Q: How can a small helical protein grip a surface where greasy side chains lie among charged ones? Covering the former sheds water favorably, while burying the latter without a partner is costly. The site is on elongation factor 1-beta from Thermoprotei, and the minibinder has 88 residues.

Target sequence: MARVAVLIRVLPEDAELKPEELKNRIAEKLPQKYQIAQYQAEPIAFGLEALRMVIFMPEETEGGTEELETIIQSVPGVSQLDVLNVTRLQE

Starting binder: MNAKEQLLAKIEAAMAEFRQHAREHPVLNPLAVEFLREMNDLKAELSGVDASDSAGIQRVARKFGRAQARAFKEMERILKEDAARRNQ

The two are predicted to dock like this:
Amino acid sequence: MARVAVLIRVLPEDAELKPEELKNRIAEKLPQKYQIAQYQAEPIAFGLEALRMVIFMPEETEGGTEELETIIQSVPGVSQLDVLNVTRLQE
Amino acid sequence: MNAKEQLLAKIEAAMAEFRQHAREHPVLNPLAVEFLREMNDLKAELSGVDASDSAGIQRVARKFGRAQARAFKEMERILKEDAARRNQ
Repeated sequence: MARVAVLIRVLPEDAELKPEELKNRIAEKLPQKYQIAQYQAEPIAFGLEALRMVIFMPEETEGGTEELETIIQSVPGVSQLDVLNVTRLQE
Repeated sequence: MNAKEQLLAKIEAAMAEFRQHAREHPVLNPLAVEFLREMNDLKAELSGVDASDSAGIQRVARKFGRAQARAFKEMERILKEDAARRNQ
């Protein structure tokens, strides 16, 4: 039962949309195989905050992170996401 | 501070920060010119909004928030492209 940790940075379309609300919207759309393990706000510039998340998913997911990225990109208020790292979990 | 004054302060802080980024990275100068012009337009719009007009203040705040997000996205793209050019 191998899983990977995916580190993702998500930028909002509007700086008034705070990371916690953005995380809640994402969580509502994620299938159960994707679990948000951690999240935090990251101040970046000009009063804008990014949402950083660590998401656990099965290593053998078909297409890798493609489905995860597509779902997150579809969430209202998401401007951009970047997959920063994918690390195999030692379980 | 009331909501109008708070929003104006945020706009001015964003302008100052962008000027600093452009000083450190001159490749950002065209983007900085556009962003500062947009911010001056928002300040002008905000000046015509009464401090008690919550809807008007929120309308300017939404425009500001979208501009912040767009400006950061474009700045990051420009800086990545500039860095890639130097590594060729």

A: Comparing variants helps to answer that. The structures and binding effects here are all computed, not measured. Each trial alters the template, meaning the best design so far, and is judged against it.

Q: Trial 1 makes the changes G65Y+K73N in the binder's third helix. What do the original residues touch, and what happens?

A: The starting design has no reliable placement on the target, so Gly65 and Lys73 have no assignable partners. The variant is a poorer predicted binder, and its placement is also uncertain. It adds a bulky ring and removes a positive charge, but neither change can be blamed alone.

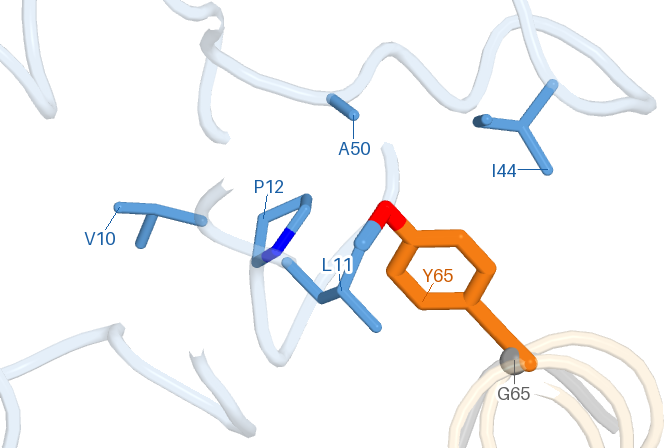
G65Y near target Leu11, Pro12 and Ile44, with the old binder laid onto the new pose, the old side chain gray, the new one orange and target residues blue. Only one of the repeated predictions is pictured each time, with dashes for its possible hydrogen bonds; some don't hold up in repeat predictions, and the text doesn't count them.

Q: Trial 2 is F18V+F72D, in the first and third helices. What comes of replacing these aromatic rings?

A: Neither Phe18 nor Phe72 has dependable contacts to compare. Predicted affinity decreases, and the binding mode stays unresolved. Valine is smaller and aspartate is charged, so lost nonpolar surface is a possible cause.

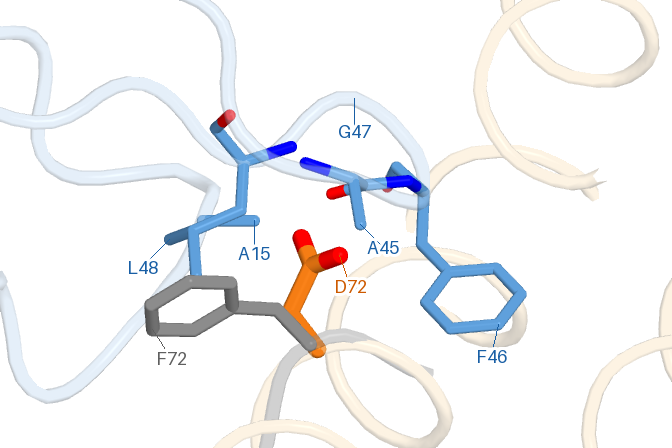
F72D near target Ala45, Phe46 and Leu48, with the old binder laid onto the new pose.

Q: What about K73Y+M75L, both in the third helix, in trial 3?

A: Lys73 and Met75, their partners unknown, give way to an aromatic and a branched side chain. The pair is predicted to be damaging. No trustworthy interface emerges to explain why.

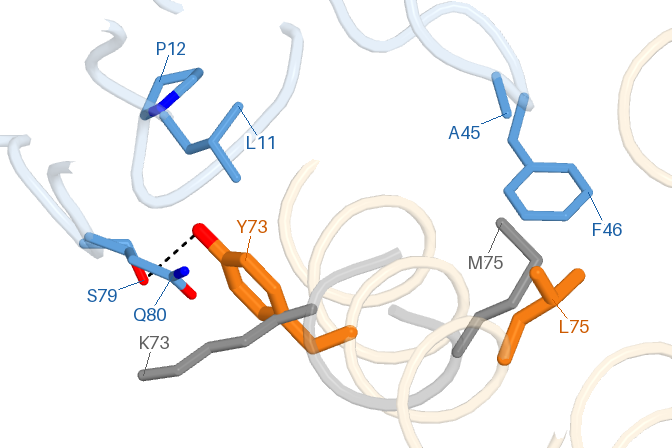
K73Y+M75L with target Leu11, Phe46, Ser79 and Gln80.

Q: Trial 4 makes G65R alone. How does a long, positive side chain fare there?

A: Gly65 has no side chain and no established contact. With arginine, predicted binding is weaker. The binder still lacks a dependable position, so the loss belongs to this change but has no structural explanation.

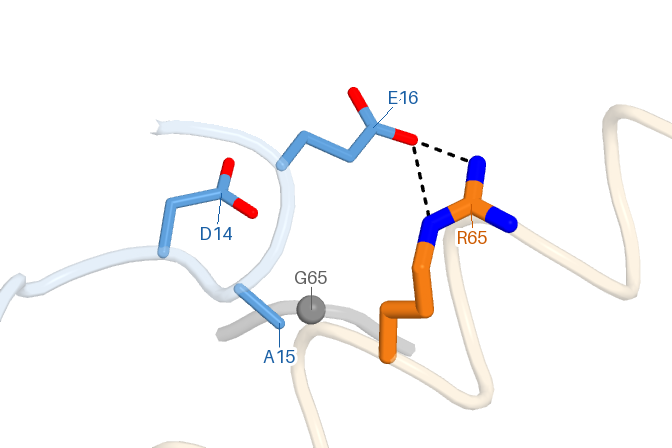
G65R with target Asp14, Ala15 and Glu16.

Q: And G65H, in trial 5?

A: The same unplaced glycine becomes histidine, and predicted affinity decreases. Contacts remain uncertain. Since a ring and a flexible charged chain both lose, bulk at this position may be the common problem.

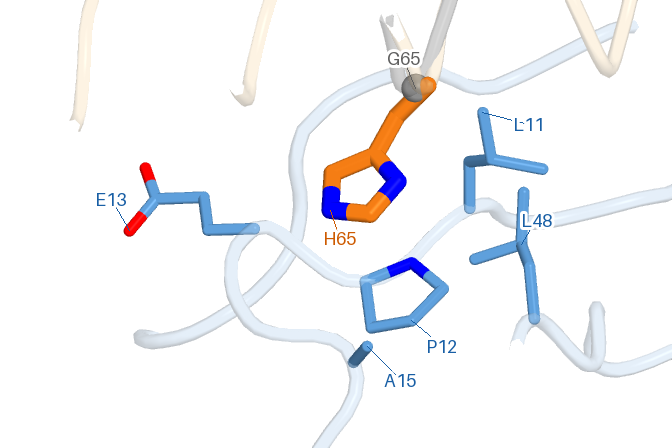
G65H near target Pro12, Glu13 and Ala15, with the old binder laid onto the new pose.

Q: Trial 6 is E17Y+E76K. What follows from replacing acids in the first and third helices?

A: Partners for Glu17 and Glu76 cannot be identified in this template. The result is a poorer predicted binder, again without a settled orientation. Either the added ring or the shift toward positive charge could be responsible.

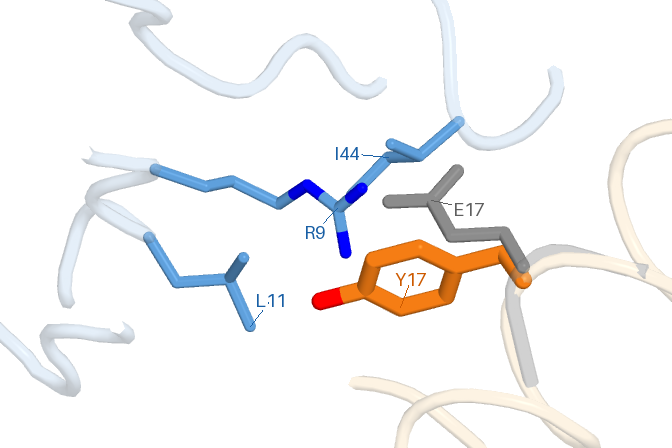
E17Y near target Arg9, Leu11 and Ile44, with the old binder laid onto the new pose.

Q: How does E17L+F72R do in trial 7?

A: Glu17 turns nonpolar and Phe72 turns positive, with the original contacts of both undefined. Predicted binding is weaker. The modelled complex is too uncertain to supply a reason.

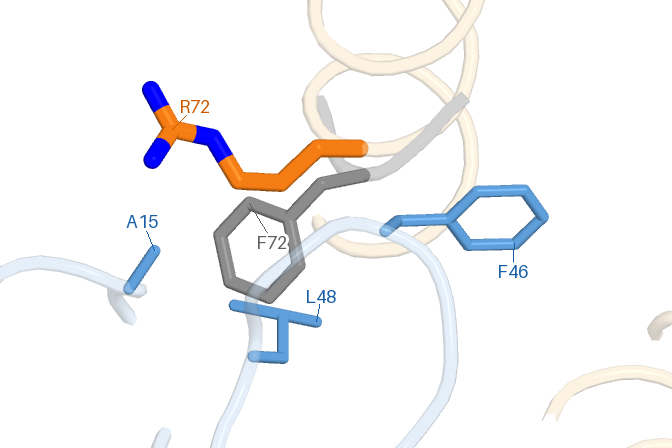
F72R near target Ala15, Phe46 and Leu48, with the old binder laid onto the new pose.

Q: Trial 8 puts serines in the third helix, G65S+K73S. What is the effect?

A: Gly65 gains a small polar side chain and Lys73 loses length and charge, neither having known partners. Together these are predicted to be damaging. The variant cannot be placed reliably, which leaves the cause open.

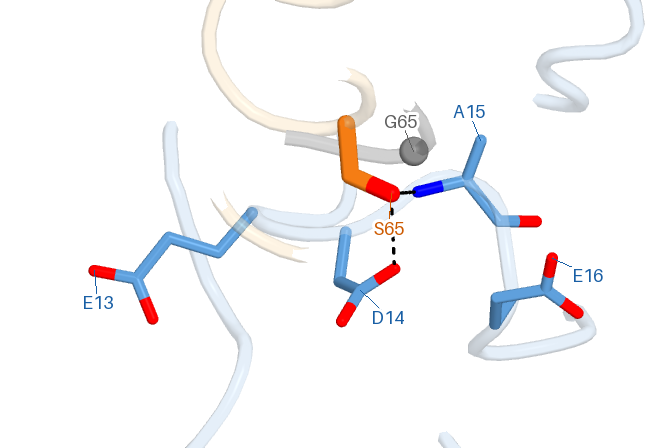
G65S with target Glu13, Asp14, Ala15 and Glu16.

Q: What does E17D+F72L give in trial 9?

A: Glu17 and Phe72, still without assigned contacts, become a shorter acid and a smaller nonpolar residue. Predicted affinity decreases. No clear binding mode appears, and the two effects cannot be separated here.

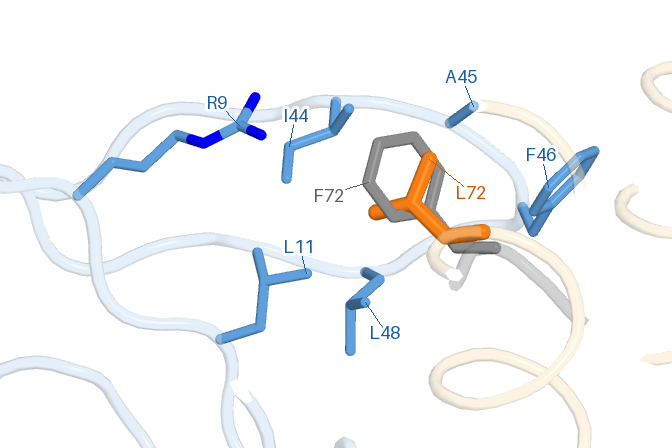
F72L with target Arg9, Leu11, Ile44, Phe46 and Leu48.

Q: Trial 10 is A69V, in the third helix. What happens there?

A: Ala69 has no definable contact. The variant is a far better predicted binder and becomes the template. The complex now has a credible arrangement, with Val69 resting against target Asp14 and Leu48. Valine's extra methyl groups probably fill space that alanine leaves open between the target's loop and strand, helping to seat the helix.

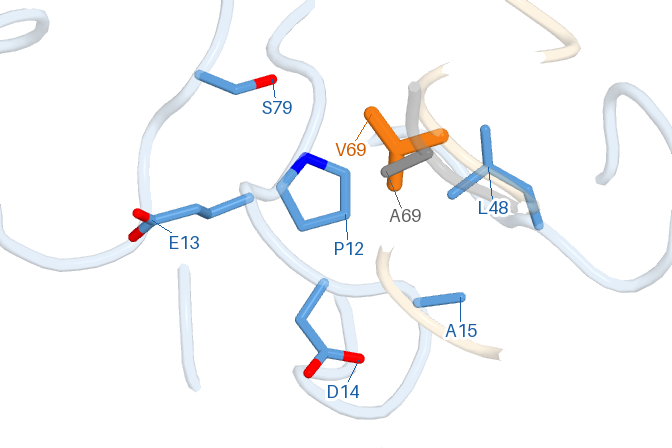
A69V with target Glu13, Asp14 and Leu48.

Q: What do the residues replaced in trial 11, E17I+E76Q, do in this template?

A: Binder Glu17 lies against target Ala45 and Phe46 and hydrogen-bonds to the Phe46 backbone. Binder Glu76 forms a salt bridge with target Arg9, though it is also near the like charge of Asp82. Predicted binding is much weaker after the changes, and the placement becomes unreliable. Isoleucine's side chain cannot hydrogen-bond and glutamine cannot form a salt bridge, so either loss may matter.

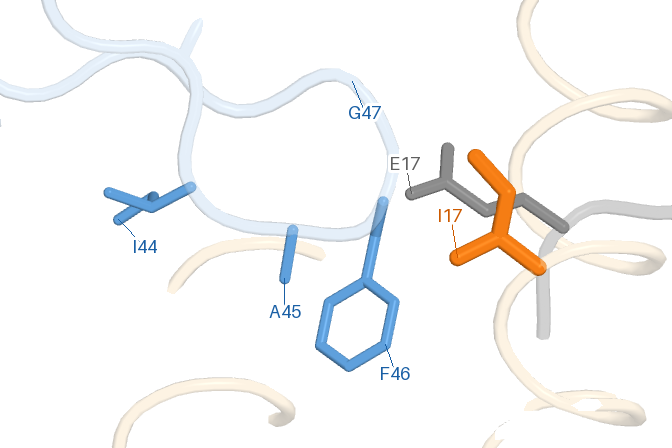
E17I with target Ile44, Ala45, Phe46 and Gly47.

Q: Trial 12 combines V69A+M75V. How does it compare?

A: Val69 meets target Asp14 and Leu48, while Met75 leans on target Phe46. Predicted affinity decreases sharply, and no dependable interface remains. The return to Ala69 plausibly explains much of this, given trial 10, although the shorter Val75 may contribute.

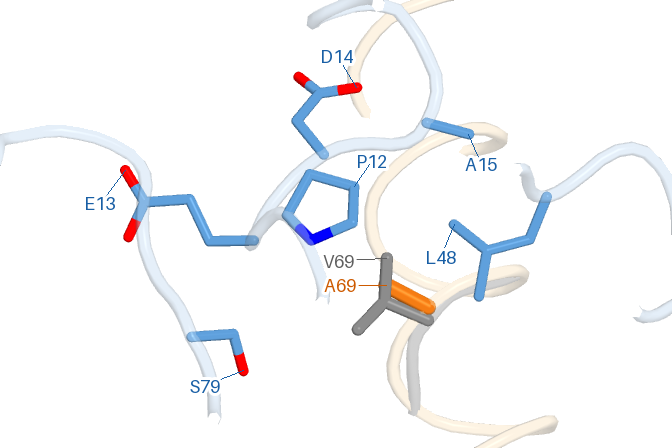
V69A with target Glu13, Asp14 and Leu48.

Q: And G65S+M75L in trial 13?

A: Gly65 makes a backbone-to-backbone hydrogen bond with target Ala15, and Met75 contacts target Phe46. This pair is predicted to be severely damaging. Ser65 instead hydrogen-bonds to target Asp14 and touches Asp14 and Ala15, while binder Arg66 loses its contact with Asp14. Leu75 still reaches Phe46. Even a small side chain may spoil the close backbone approach that glycine allows, but leucine's share is unknown.

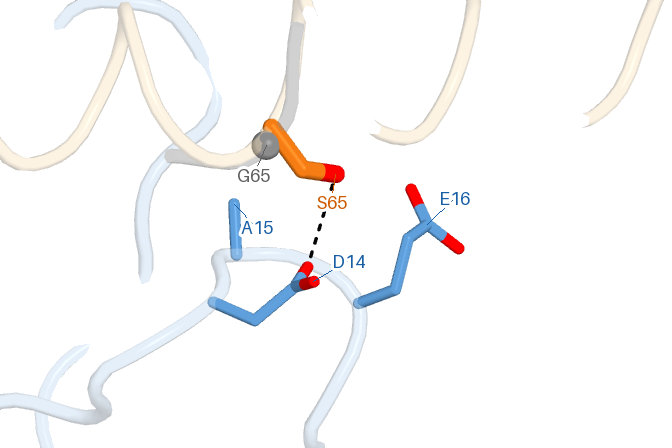
G65S with target Asp14, Ala15 and Glu16.

Q: Trial 14 is E17D+F35M, in the first and second helices. What is the result?

A: Glu17 contacts target Ala45 and Phe46 and bonds to the latter's backbone, whereas Phe35 has no persistent target contact. Predicted binding is stronger, and both changes enter the template. Asp17 keeps the hydrogen bond and the packing with Phe46 but leaves Ala45, and Met35 makes no lasting contact. The shorter acid may hold that bond with less flexibility to lose, though this pair alone cannot assign credit.

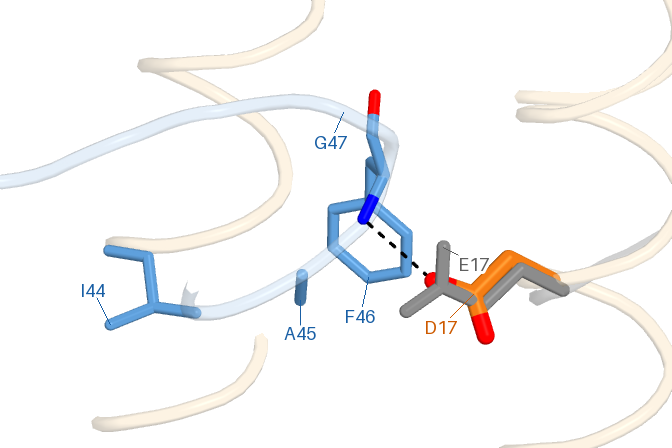
E17D with target Ile44, Ala45, Phe46 and Gly47.

Q: What happens with Q68N+M75F, in the third helix, in trial 15?

A: Gln68 rests on target Ala15 and hydrogen-bonds to the backbone of target Phe46, which Met75 also touches. The variant is a much poorer predicted binder. Asn68 keeps the bond and lies against Phe46 in place of Ala15, while Phe75 only grazes Phe46. Elsewhere, binder Ala14 loses Phe46 and binder Lys10 gains a salt bridge with target Glu16. The fit around Phe46 seems to shift, at a cost the new bridge does not repay.

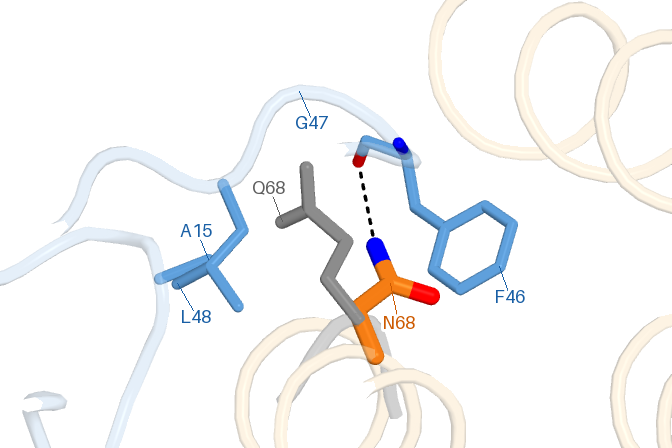
Q68N with target Ala15, Phe46, Gly47 and Leu48.

Q: Trial 16 brings F18M+N29D. How does that fare?

A: Phe18 in the first helix sits against target Phe46, and Asn29 in the second has no consistent target partner. The combination is predicted to be advantageous and is carried forward. Met18 retains the Phe46 contact, Asp29 gains no steady partner, and binder Met35 now reaches Phe46 too. A flexible methionine may let the helices close around that ring more snugly, but an indirect effect of Asp29 is also possible.

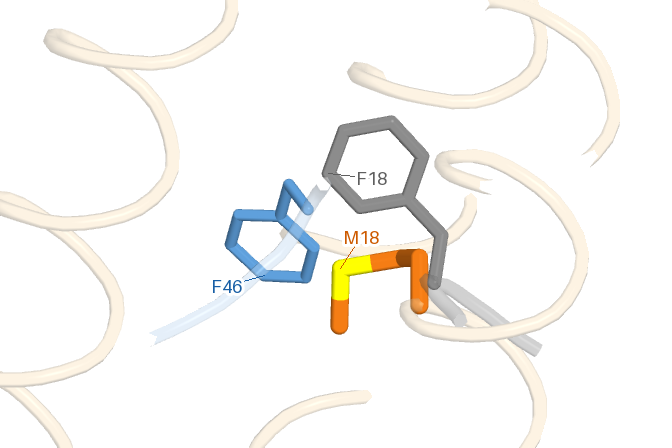
F18M with target Phe46.

Q: What about E38A, in the second helix, in trial 17?

A: Glu38 has no sustained contact with the target. The change is predicted to be tolerated, with binding about the same, and the template keeps glutamate. Ala38 also lacks a stable partner, which probably explains the indifference.

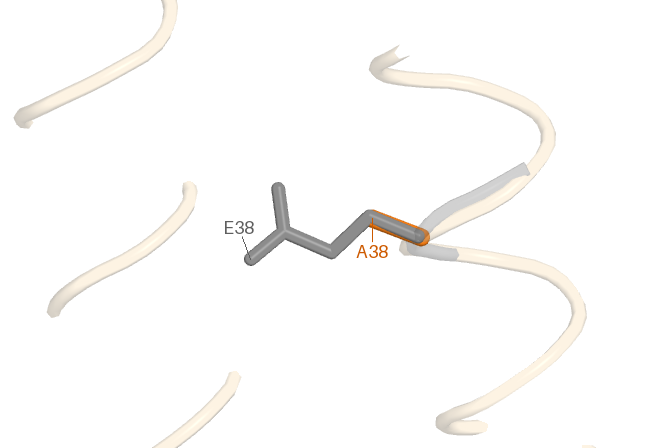
E38A, with no target residue close enough to be drawn.

Q: Trial 18 is D17E+M35F. What does it do in the present template?

A: Asp17 and Met35 both touch target Phe46, and Asp17 bonds to its backbone. Predicted affinity decreases. Glu17 preserves those interactions and adds target Ala45, while Phe35 has no regular target contact. Either the longer acid or the lost methionine packing could account for the drop.

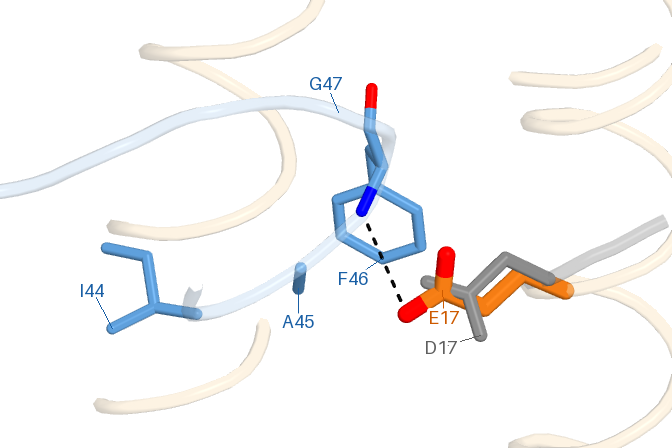
D17E with target Ile44, Ala45, Phe46 and Gly47.

Q: And M35F by itself, in trial 19?

A: Met35 starts against target Phe46. Predicted binding is essentially unchanged, so the template stays. Phe35 only brushes Phe46, suggesting that close packing from this position is dispensable. That points to D17E as the likely cause of the loss in trial 18, even though glutamate touches more of the target.

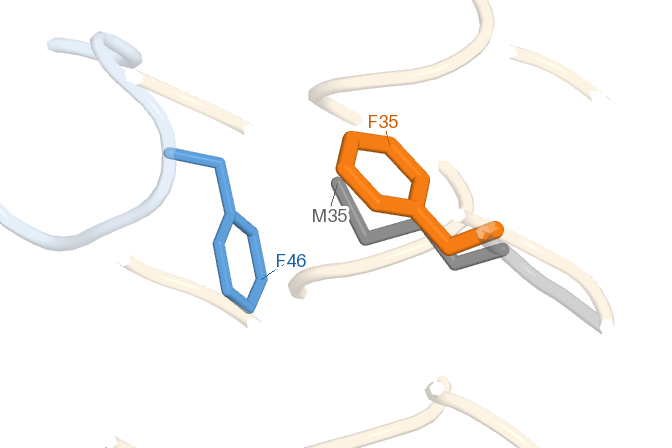
M35F with target Phe46.

Q: Which design is the best overall?

A: It is the template from trial 16, carrying E17D+F18M+N29D+F35M+A69V. It is a far better predicted binder than the start, and its interface is modelled with confidence.

Its sequence is: MNAKEQLLAKIEAAMADMRQHAREHPVLDPLAVEMLREMNDLKAELSGVDASDSAGIQRVARKFGRAQVRAFKEMERILKEDAARRNQ

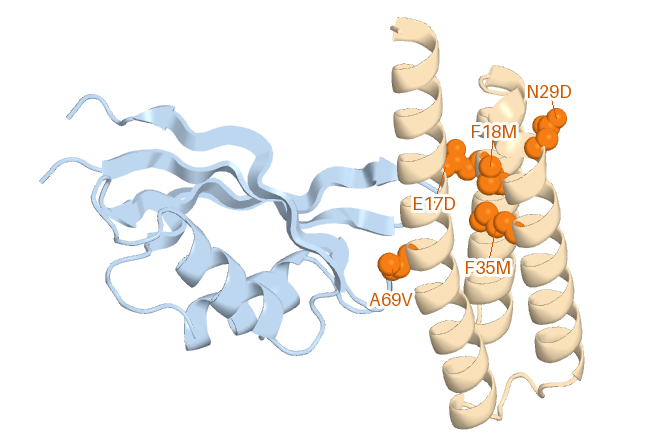
The whole final complex, with the target pale blue, the binder pale orange and the side chains that differ from the start as orange spheres.

Q: What does this target want from a binder?

A: The predictions favor a compact, branched nonpolar residue at binder position 69, where valine meets target Glu13, Asp14 and Leu48. That is the clearest single gain. They also favor a mostly nonpolar pocket around target Phe46, lined by binder Ala14, Met18, His21, Met35, Ala71 and Met75, with Asp17 and Gln68 hydrogen-bonding to the Phe46 backbone. The short acid appears preferable at position 17, while position 35 accepts methionine or phenylalanine.

Along the binder's third helix, Gly65 bonds to the backbone of target Ala15, and Arg66 rests on target Asp14. Binder Phe72 spreads over target Arg9, Leu11, Ile44, Ala45, Phe46 and Leu48. Binder Lys73 lies along target Leu11 and Gln80 and hydrogen-bonds to Ser79, and binder Glu76 pairs with target Arg9.

The predictions argue against adding a side chain at position 65 or shrinking Val69 to alanine. They also favor keeping the long amide at 68, the aromatic ring at 72, the lysine at 73, the flexible methionine at 75 and the acid at 76. That advice is less certain, because those residues are replaced only in pairs of changes, and Phe72 and Lys73 only in designs with no reliable placement.